# A nanobody against a gammaproteobacterial cupin

The target is a cupin domain-containing protein from Gammaproteobacteria, and the sequence used may be just one domain of it. The binder is a 126-residue nanobody (VHH), numbered sequentially along its chain rather than by an antibody scheme.

Target sequence: MKYSSELFLKGSEQERVKVDEGMFRQNLGFNDKLMLCRVNFETGSIGYTHAHPHSQVAYVESGAFDFTIGSETKRLVAGDCAYIPPNEQHGAVCIEAGVLLDIFSPVREDFLEDEDS

Starting nanobody: EVQLVESGGGLVQPGGSLRLSCAASGRTDSIKYMAWFRQAPGQEREFVAGILRESGENLYADSVRGRFTNSRDNSKNTLYLQMNSLRAEDTAVYYCAAYAVEVDDSTGRPIFKYYWGQGTLVTVSS

Modelled complex:
């Protein structure tokens, strides 16, 4: 196992890394097989421009998002989620400032290598 | 692919008005969202206003709400930004951006693209 987080993480202590305009990511619990990230979005920001081989669930903790997977777009609000299969193009527009919880399997190694910016 | 051309920037006194335009050309039916961002000297680029192409729903940054208004022409391919009650802190380069879902010619699958214009300078000075 190459990657592993601490067993207990306090969200308030995790570094916010800017990943694009109006988007800040915190890496939370992970090992080689899974990863949880928390992403803060400002209104009008745009997330996700590429496909990846990881399976992903994006859960809306707060706010509102127009989430596009392939050619289909849905408005998601707190309590809703999107399942993104491997290698499926996806993106989101933040409609109301909020938070996504992103779950990946396996781990997003690129998030661990790119923490400086 | 999409091309964005901005116009309408200039010098204006505080309290004045300007109207910016952003004309989109190319695969414009692939556009899902168009927006204005701005960048002042020494600052990070920030969201100003946006419009969802299908619904026509407008989004505004809190700093400009009530002063700036989006609109568009009948084709939905030209985005306007009416800027009223301008202040010194509105001085910036204003960029048009578009978020599009295109078809990748090599795979036949959707691909997501983000396009930027070259920017137009707005100076608010007494």
């Amino acid at each position: 196992m190459k990657y592993s987080s601490e067993l207990f993480l306090k969200g308030s202590e995790q570094e916010r890394v800017k990943v694009d305009e109006g988007m800040f990511r915190q890496n939370l619990g992970f090992n080689d097989k899974l990863m949880l990230c928390r992403v803060n979005f400002e209104t009008g920001s745009i997330g996700y421009t590429h496909a990846h081989p990881h399976s992903q669930v994006a859960y809306v903790e707060s706010g509102a998002f127009d989430f596009t997977i392939g050619s289909e777009t849905k408005r998601l609000v707190a309590g809703d989620c999107a399942y993104i299969p491997p290698n499926e193009q996806h993106g989101a527009v933040c409609i109301e400032a909020g938070v996504l919880l992103d779950i990946f399997s396996p781990v997003r190694e690129d998030f661990l290598e790119d923490e400086d910016s | 692919e999409v091309q964005l051309v901005e116009s309408g920037g200039g010098l204006v006194q505080p309290g004045g008005s300007l109207r910016l335009s952003c004309a989109a050309s190319g695969r414009t039916d692939s556009i899902k969202y168009m927006a204005w961002f701005r960048q002042a000297p020494g600052q990070e680029r920030e969201f100003v206003a946006g419009i969802l192409r299908e619904s026509g729903e407008n989004l505004y940054a809190d700093s400009v709400r009530g002063r700036f208004t989006n609109s568009r022409d009948n084709s939905k391919n030209t985005l306007y930004l009416q800027m009223n009650s301008l202040r010194a802190e509105d001085t910036a380069v204003y960029y048009c951006a578009a978020y599009a879902v295109e078809v990748d010619d090599s795979t036949g699958r959707p691909i997501f693209k983000y396009y930027w214009g070259q920017g137009t300078l707005v100076t608010v000075s007494s």

The site lies mostly on β-strands, where the target's I46, V93 and I95 offer nonpolar surface and its K18 and R75 offer positive charge. All three CDRs and part of the framework reach it. Every structure and binding outcome here is a prediction, with no affinity measurement behind it. Each mutant is made from, and compared with, the best design so far, called the incumbent.

## CDR3 and CDR2 along the strands

For the P110R mutant, predicted affinity falls relative to the incumbent. The binder's P110, in CDR3, rests on the target's G70, whereas the arginine version has no reliable modelled placement. A long, charged side chain may suit this close approach poorly, and losing proline may also loosen the loop.

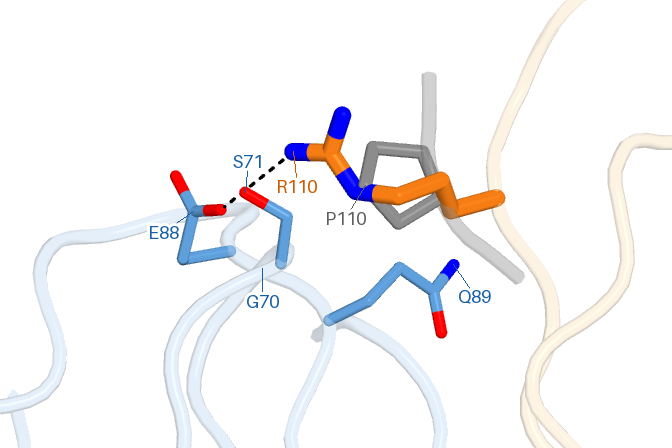
P110R near target G70, S71, E88 and Q89, with the old side chain gray, the new one orange and target residues blue. Here and below, any dashes link polar atoms that lie close in one sampled model; the text counts only contacts that most of the models share.

Should L52M and R109L be adopted, the target is expected to be held more weakly. In CDR2, L52 lies against the target's I95, while R109 in CDR3 only grazes target N87 and E88. The mutant cannot be placed with confidence. Either methionine's flexibility or the lost charge near E88 could be responsible.

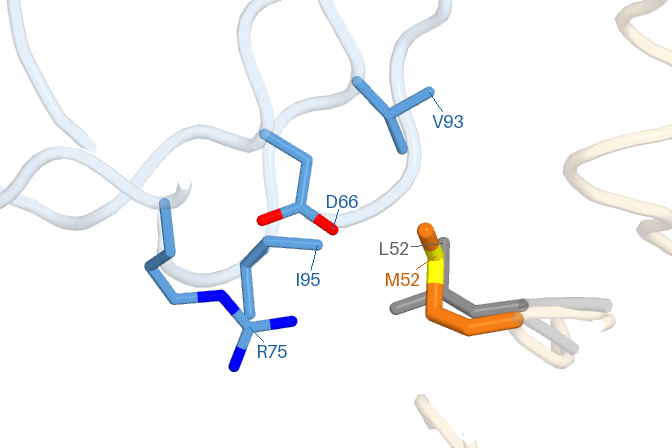
L52M beside target D66, R75, V93 and I95.

The Y99E and F112P pair seems to hurt predicted binding. In CDR3, Y99 covers the target's I46 and V93, and F112 spreads over its T68, Q89, H90 and G91. Removing both rings and putting a charge by nonpolar surface plausibly explains why no dependable complex emerges.

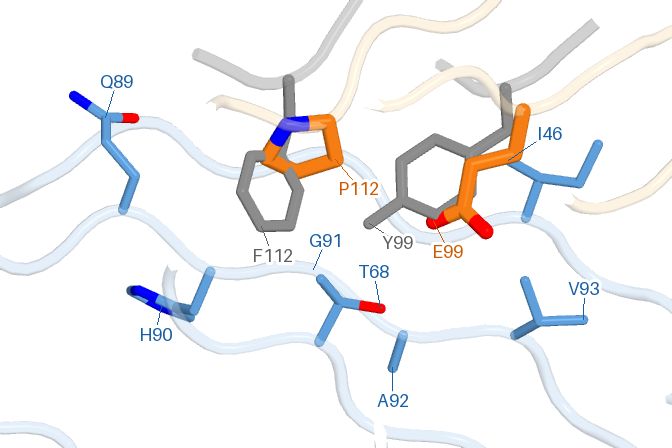
F112P and Y99E with target I46, T68, Q89, H90, G91, A92 and V93.

With L59R and I111T, computed affinity drops sharply and the binding geometry becomes uncertain. L59 in CDR2 also leans on the target's I95, while I111 in CDR3 just brushes target Q89. Charge against isoleucine is the likelier problem, though the replacements are not separated.

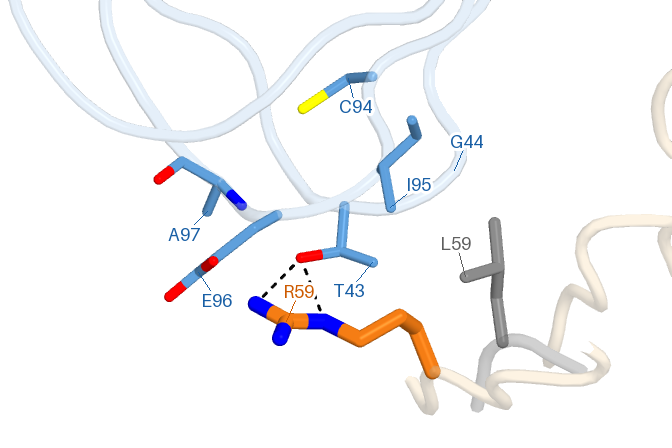
L59R near target T43, G44, C94, I95, E96 and A97.

Adopting E57R and F112R is predicted to loosen the hold greatly. E57 in CDR2 forms a salt bridge with the target's R75, so the reversal would bring like charges together, and F112R trades a packed ring for another charge. Either could account for the lack of a credible pose.

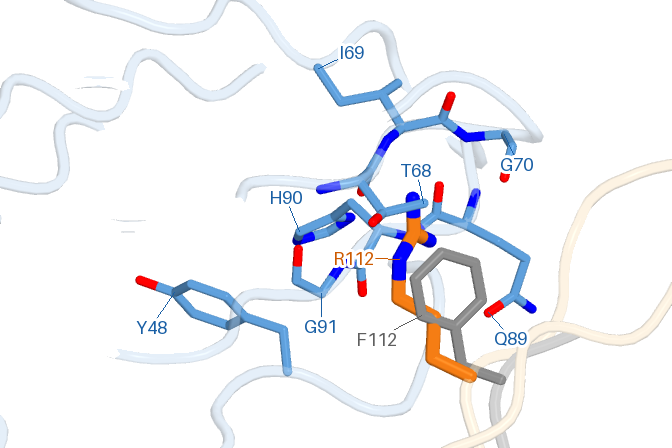
F112R, laid onto the earlier design's pose, with target Y48, T68, I69, G70, Q89, H90 and G91.

The L52I and Y114W combination appears to harm modelled binding. The first shifts the side-chain branch beside the target's I95, and the second enlarges a CDR3 ring lying on target I46. Both keep their chemical class, so shape may matter, but the complex is too uncertain to show how.

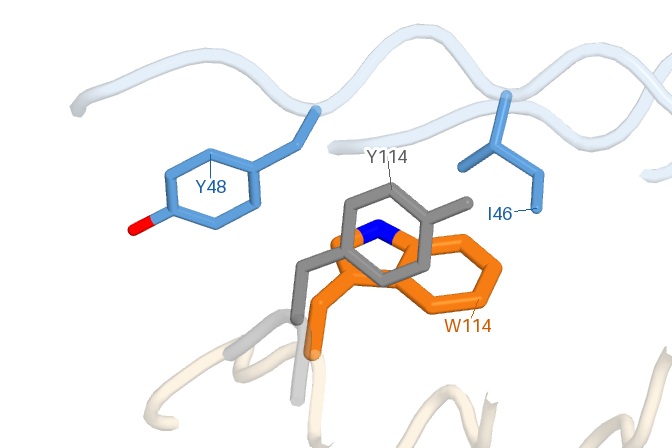
Y114W beside target I46 and Y48.

## CDR1 and CDR3 across the middle of the site

For the mutant carrying K32L and F112L, predicted affinity rises substantially. In CDR1, K32 has no steady contact, and leucine there only skims the target's T68 and T73. The binder's L112 keeps the packing on target T68 and H90, gives up Q89 and G91, and gains a backbone hydrogen bond to Y48. Binder V101 and P110 also settle against target S71. The smaller residue at 112 may let CDR3 seat better, although K32L could share the credit. This mutant becomes the incumbent.

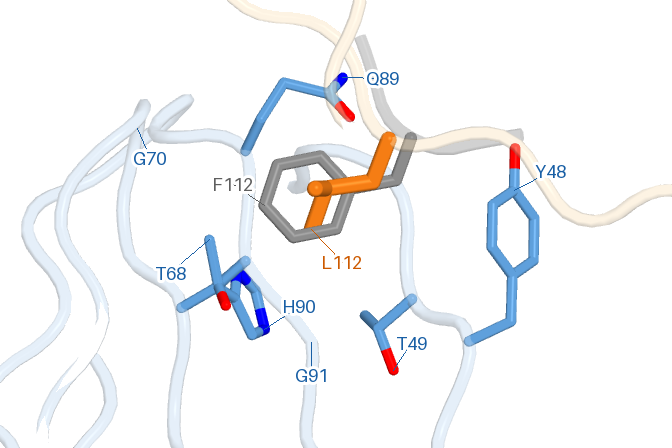
F112L among target Y48, T49, T68, G70, Q89, H90 and G91.

If Y33F is adopted, the modelled grip weakens. In CDR1, Y33 hydrogen-bonds to the backbone of target G44 and packs against G44, I46 and V93. Phenylalanine keeps I46 and V93 but loses G44, and a salt bridge from binder R109 to target E88 also disappears. Only a hydroxyl is removed, which suggests that it helps anchor the nanobody.

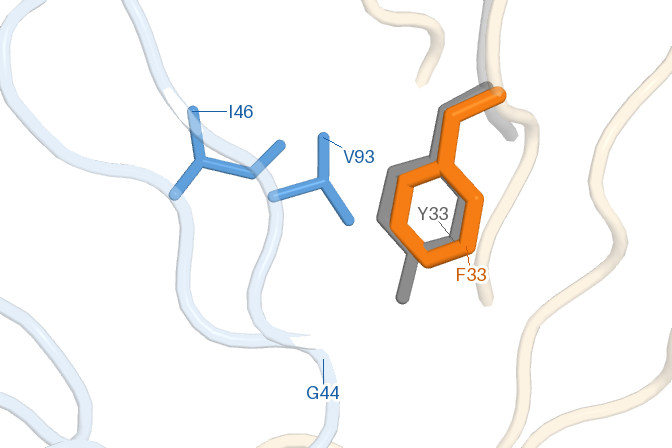
Y33F with target G44, I46 and V93.

The I111L replacement seems to do essentially nothing to predicted binding. Either isomer makes only glancing contact with the target's Q89, so this CDR3 position probably contributes little packing. The incumbent keeps isoleucine.

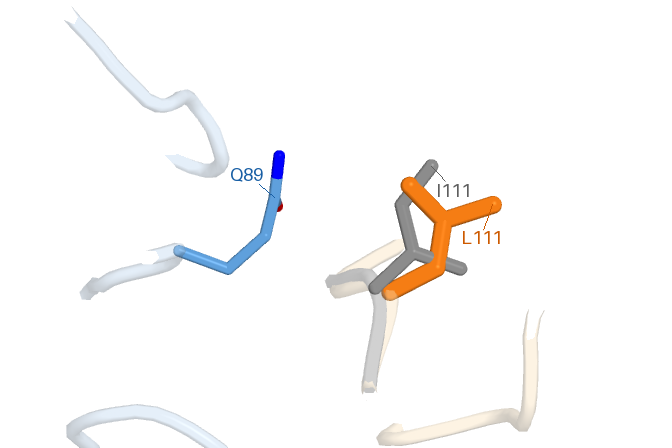
I111L next to target Q89.

## CDR2 at I95 and CDR3 at the G70 loop

With L32F and L52P, computed affinity falls steeply, and no trustworthy pose remains. The binder's L32 sits lightly by target T68 and T73, where a ring might crowd. Proline at 52 would shorten the reach to target I95 and could distort CDR2.

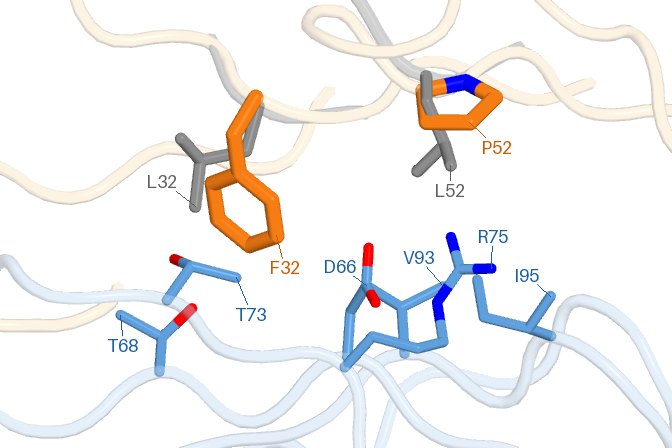
L52P and L32F, laid onto the earlier design's pose, with target D66, T68, T73, R75, V93 and I95.

Should L52W and V101Y be adopted, a much weaker hold is expected. Large aromatics replace the compact side chains resting on the target's I95 and S71, respectively. Crowding at either spot is plausible, but the model settles on no clear arrangement.

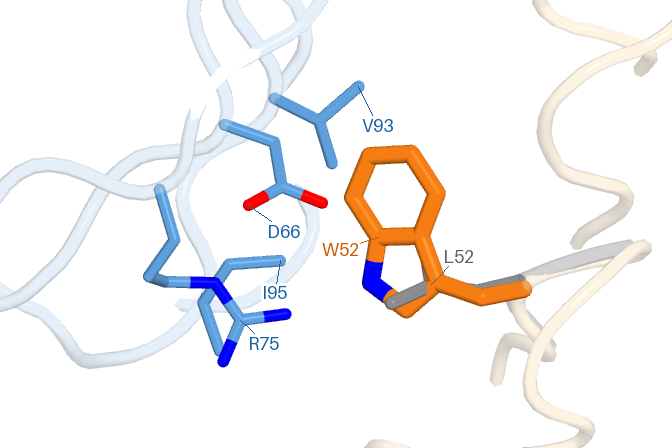
L52W, laid onto the earlier design's pose, near target D66, R75, V93 and I95.

The V101N and K113N pair in CDR3 seems to help predicted binding. Where V101 packs on the target's S71, asparagine hydrogen-bonds to the backbone of target G70. K113 only grazes target Y48, and N113 has no lasting contact. A short amide suits exposed loop backbone, making the new bond the likelier cause, though neither replacement is tested alone. Both pass into the new incumbent.

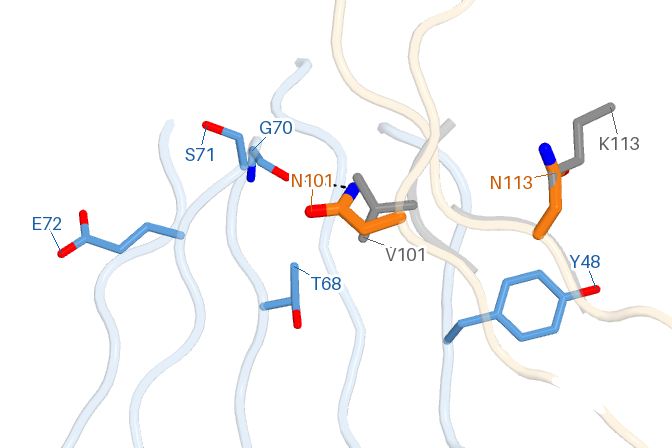
V101N and K113N with target Y48, T68, G70, S71 and E72.

For the L32K and P110L mutant, modelled affinity declines. The restored lysine skims the target's T68 and T73 just as leucine does. Leucine at 110 retains target S71 but loses G70, and new packing of binder Y99 on target G91 evidently does not compensate. Together with P110R, this suggests a preference for proline, though the lysine may contribute.

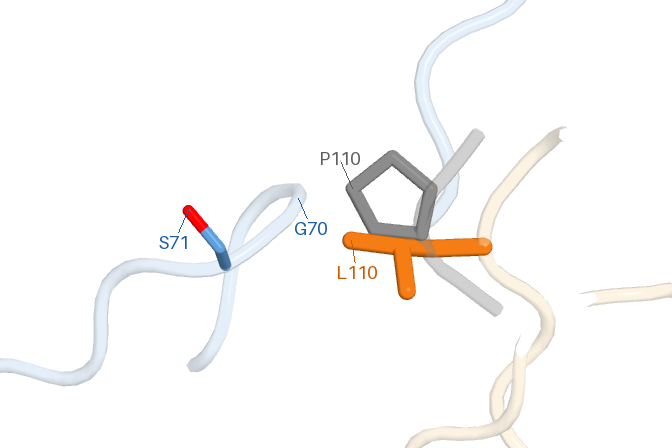
P110L beside target G70 and S71.

## The I46 strand and the flanks

Should Y114L be adopted, the target is predicted to be held more tightly. In the incumbent, Y114 packs on target I46 and hydrogen-bonds to its backbone, while leucine only lightly meets I46 and Y48. These contacts do not explain the gain. The replacement is carried forward.

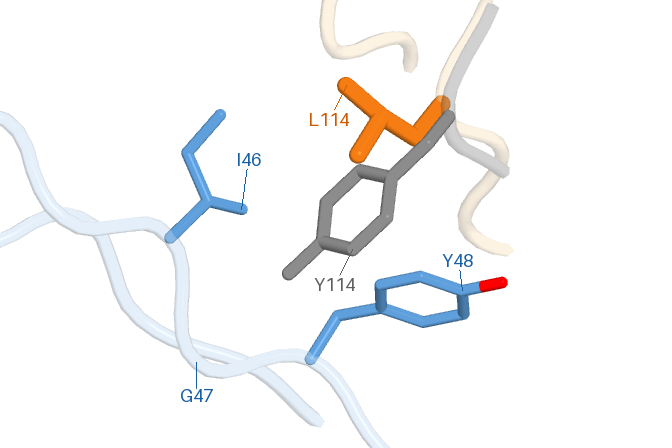
Y114L with target I46, G47 and Y48.

The L59W and N101Q pair appears to hurt predicted binding badly, leaving the complex poorly defined. Tryptophan adds bulk where L59 meets the target's I95. Glutamine keeps the amide of N101, but its extra carbon may misplace the bond to target G70. Neither replacement is kept.

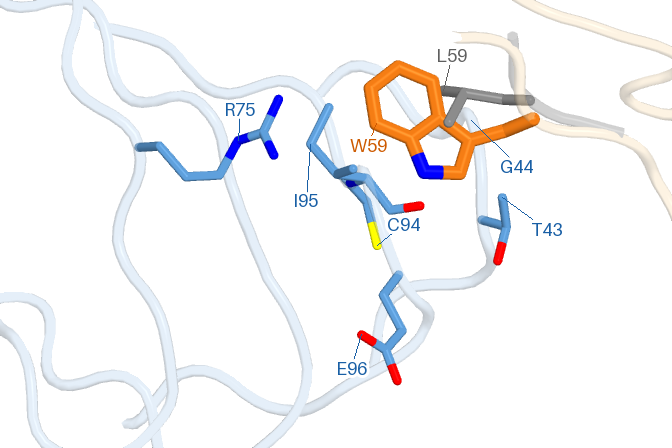
L59W, laid onto the earlier design's pose, with target T43, G44, R75, C94, I95 and E96.

## What the predictions favor

The best design carries K32L, V101N, F112L, K113N and Y114L. It has a confidently modelled interface and is predicted to bind far better than the starting nanobody.

Final sequence: EVQLVESGGGLVQPGGSLRLSCAASGRTDSILYMAWFRQAPGQEREFVAGILRESGENLYADSVRGRFTNSRDNSKNTLYLQMNSLRAEDTAVYYCAAYANEVDDSTGRPILNLYWGQGTLVTVSS

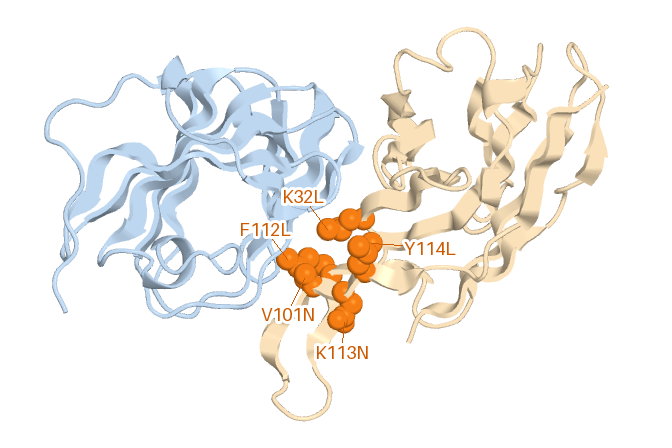
The final complex, with the target pale blue, the binder pale orange and side chains that differ from the start as orange spheres.

The predictions favor aromatic cover for the target's I46 and V93, supplied by binder Y33 and Y99, with the Y33 hydroxyl reaching the G44 backbone. Target I95 appears to suit leucines at binder positions 52 and 59. Every mutant altering either fares worse, though each also carries a second replacement.

Elsewhere in CDR3, the models favor compact side chains: asparagine at 101 and proline at 110 by the target's G70 loop, leucine at 112 against its Y48, T68 and H90, and leucine at 114. Binder E57 and framework E44 pair with target R75 and K18, and framework F47 rests on target T43 and G44, although E44 and F47 are never varied.

The changes to avoid, mostly inferred from paired replacements, are added bulk or charge at the packed positions, a positive residue facing target R75, and removal of the binder's Y33 hydroxyl or P110 ring.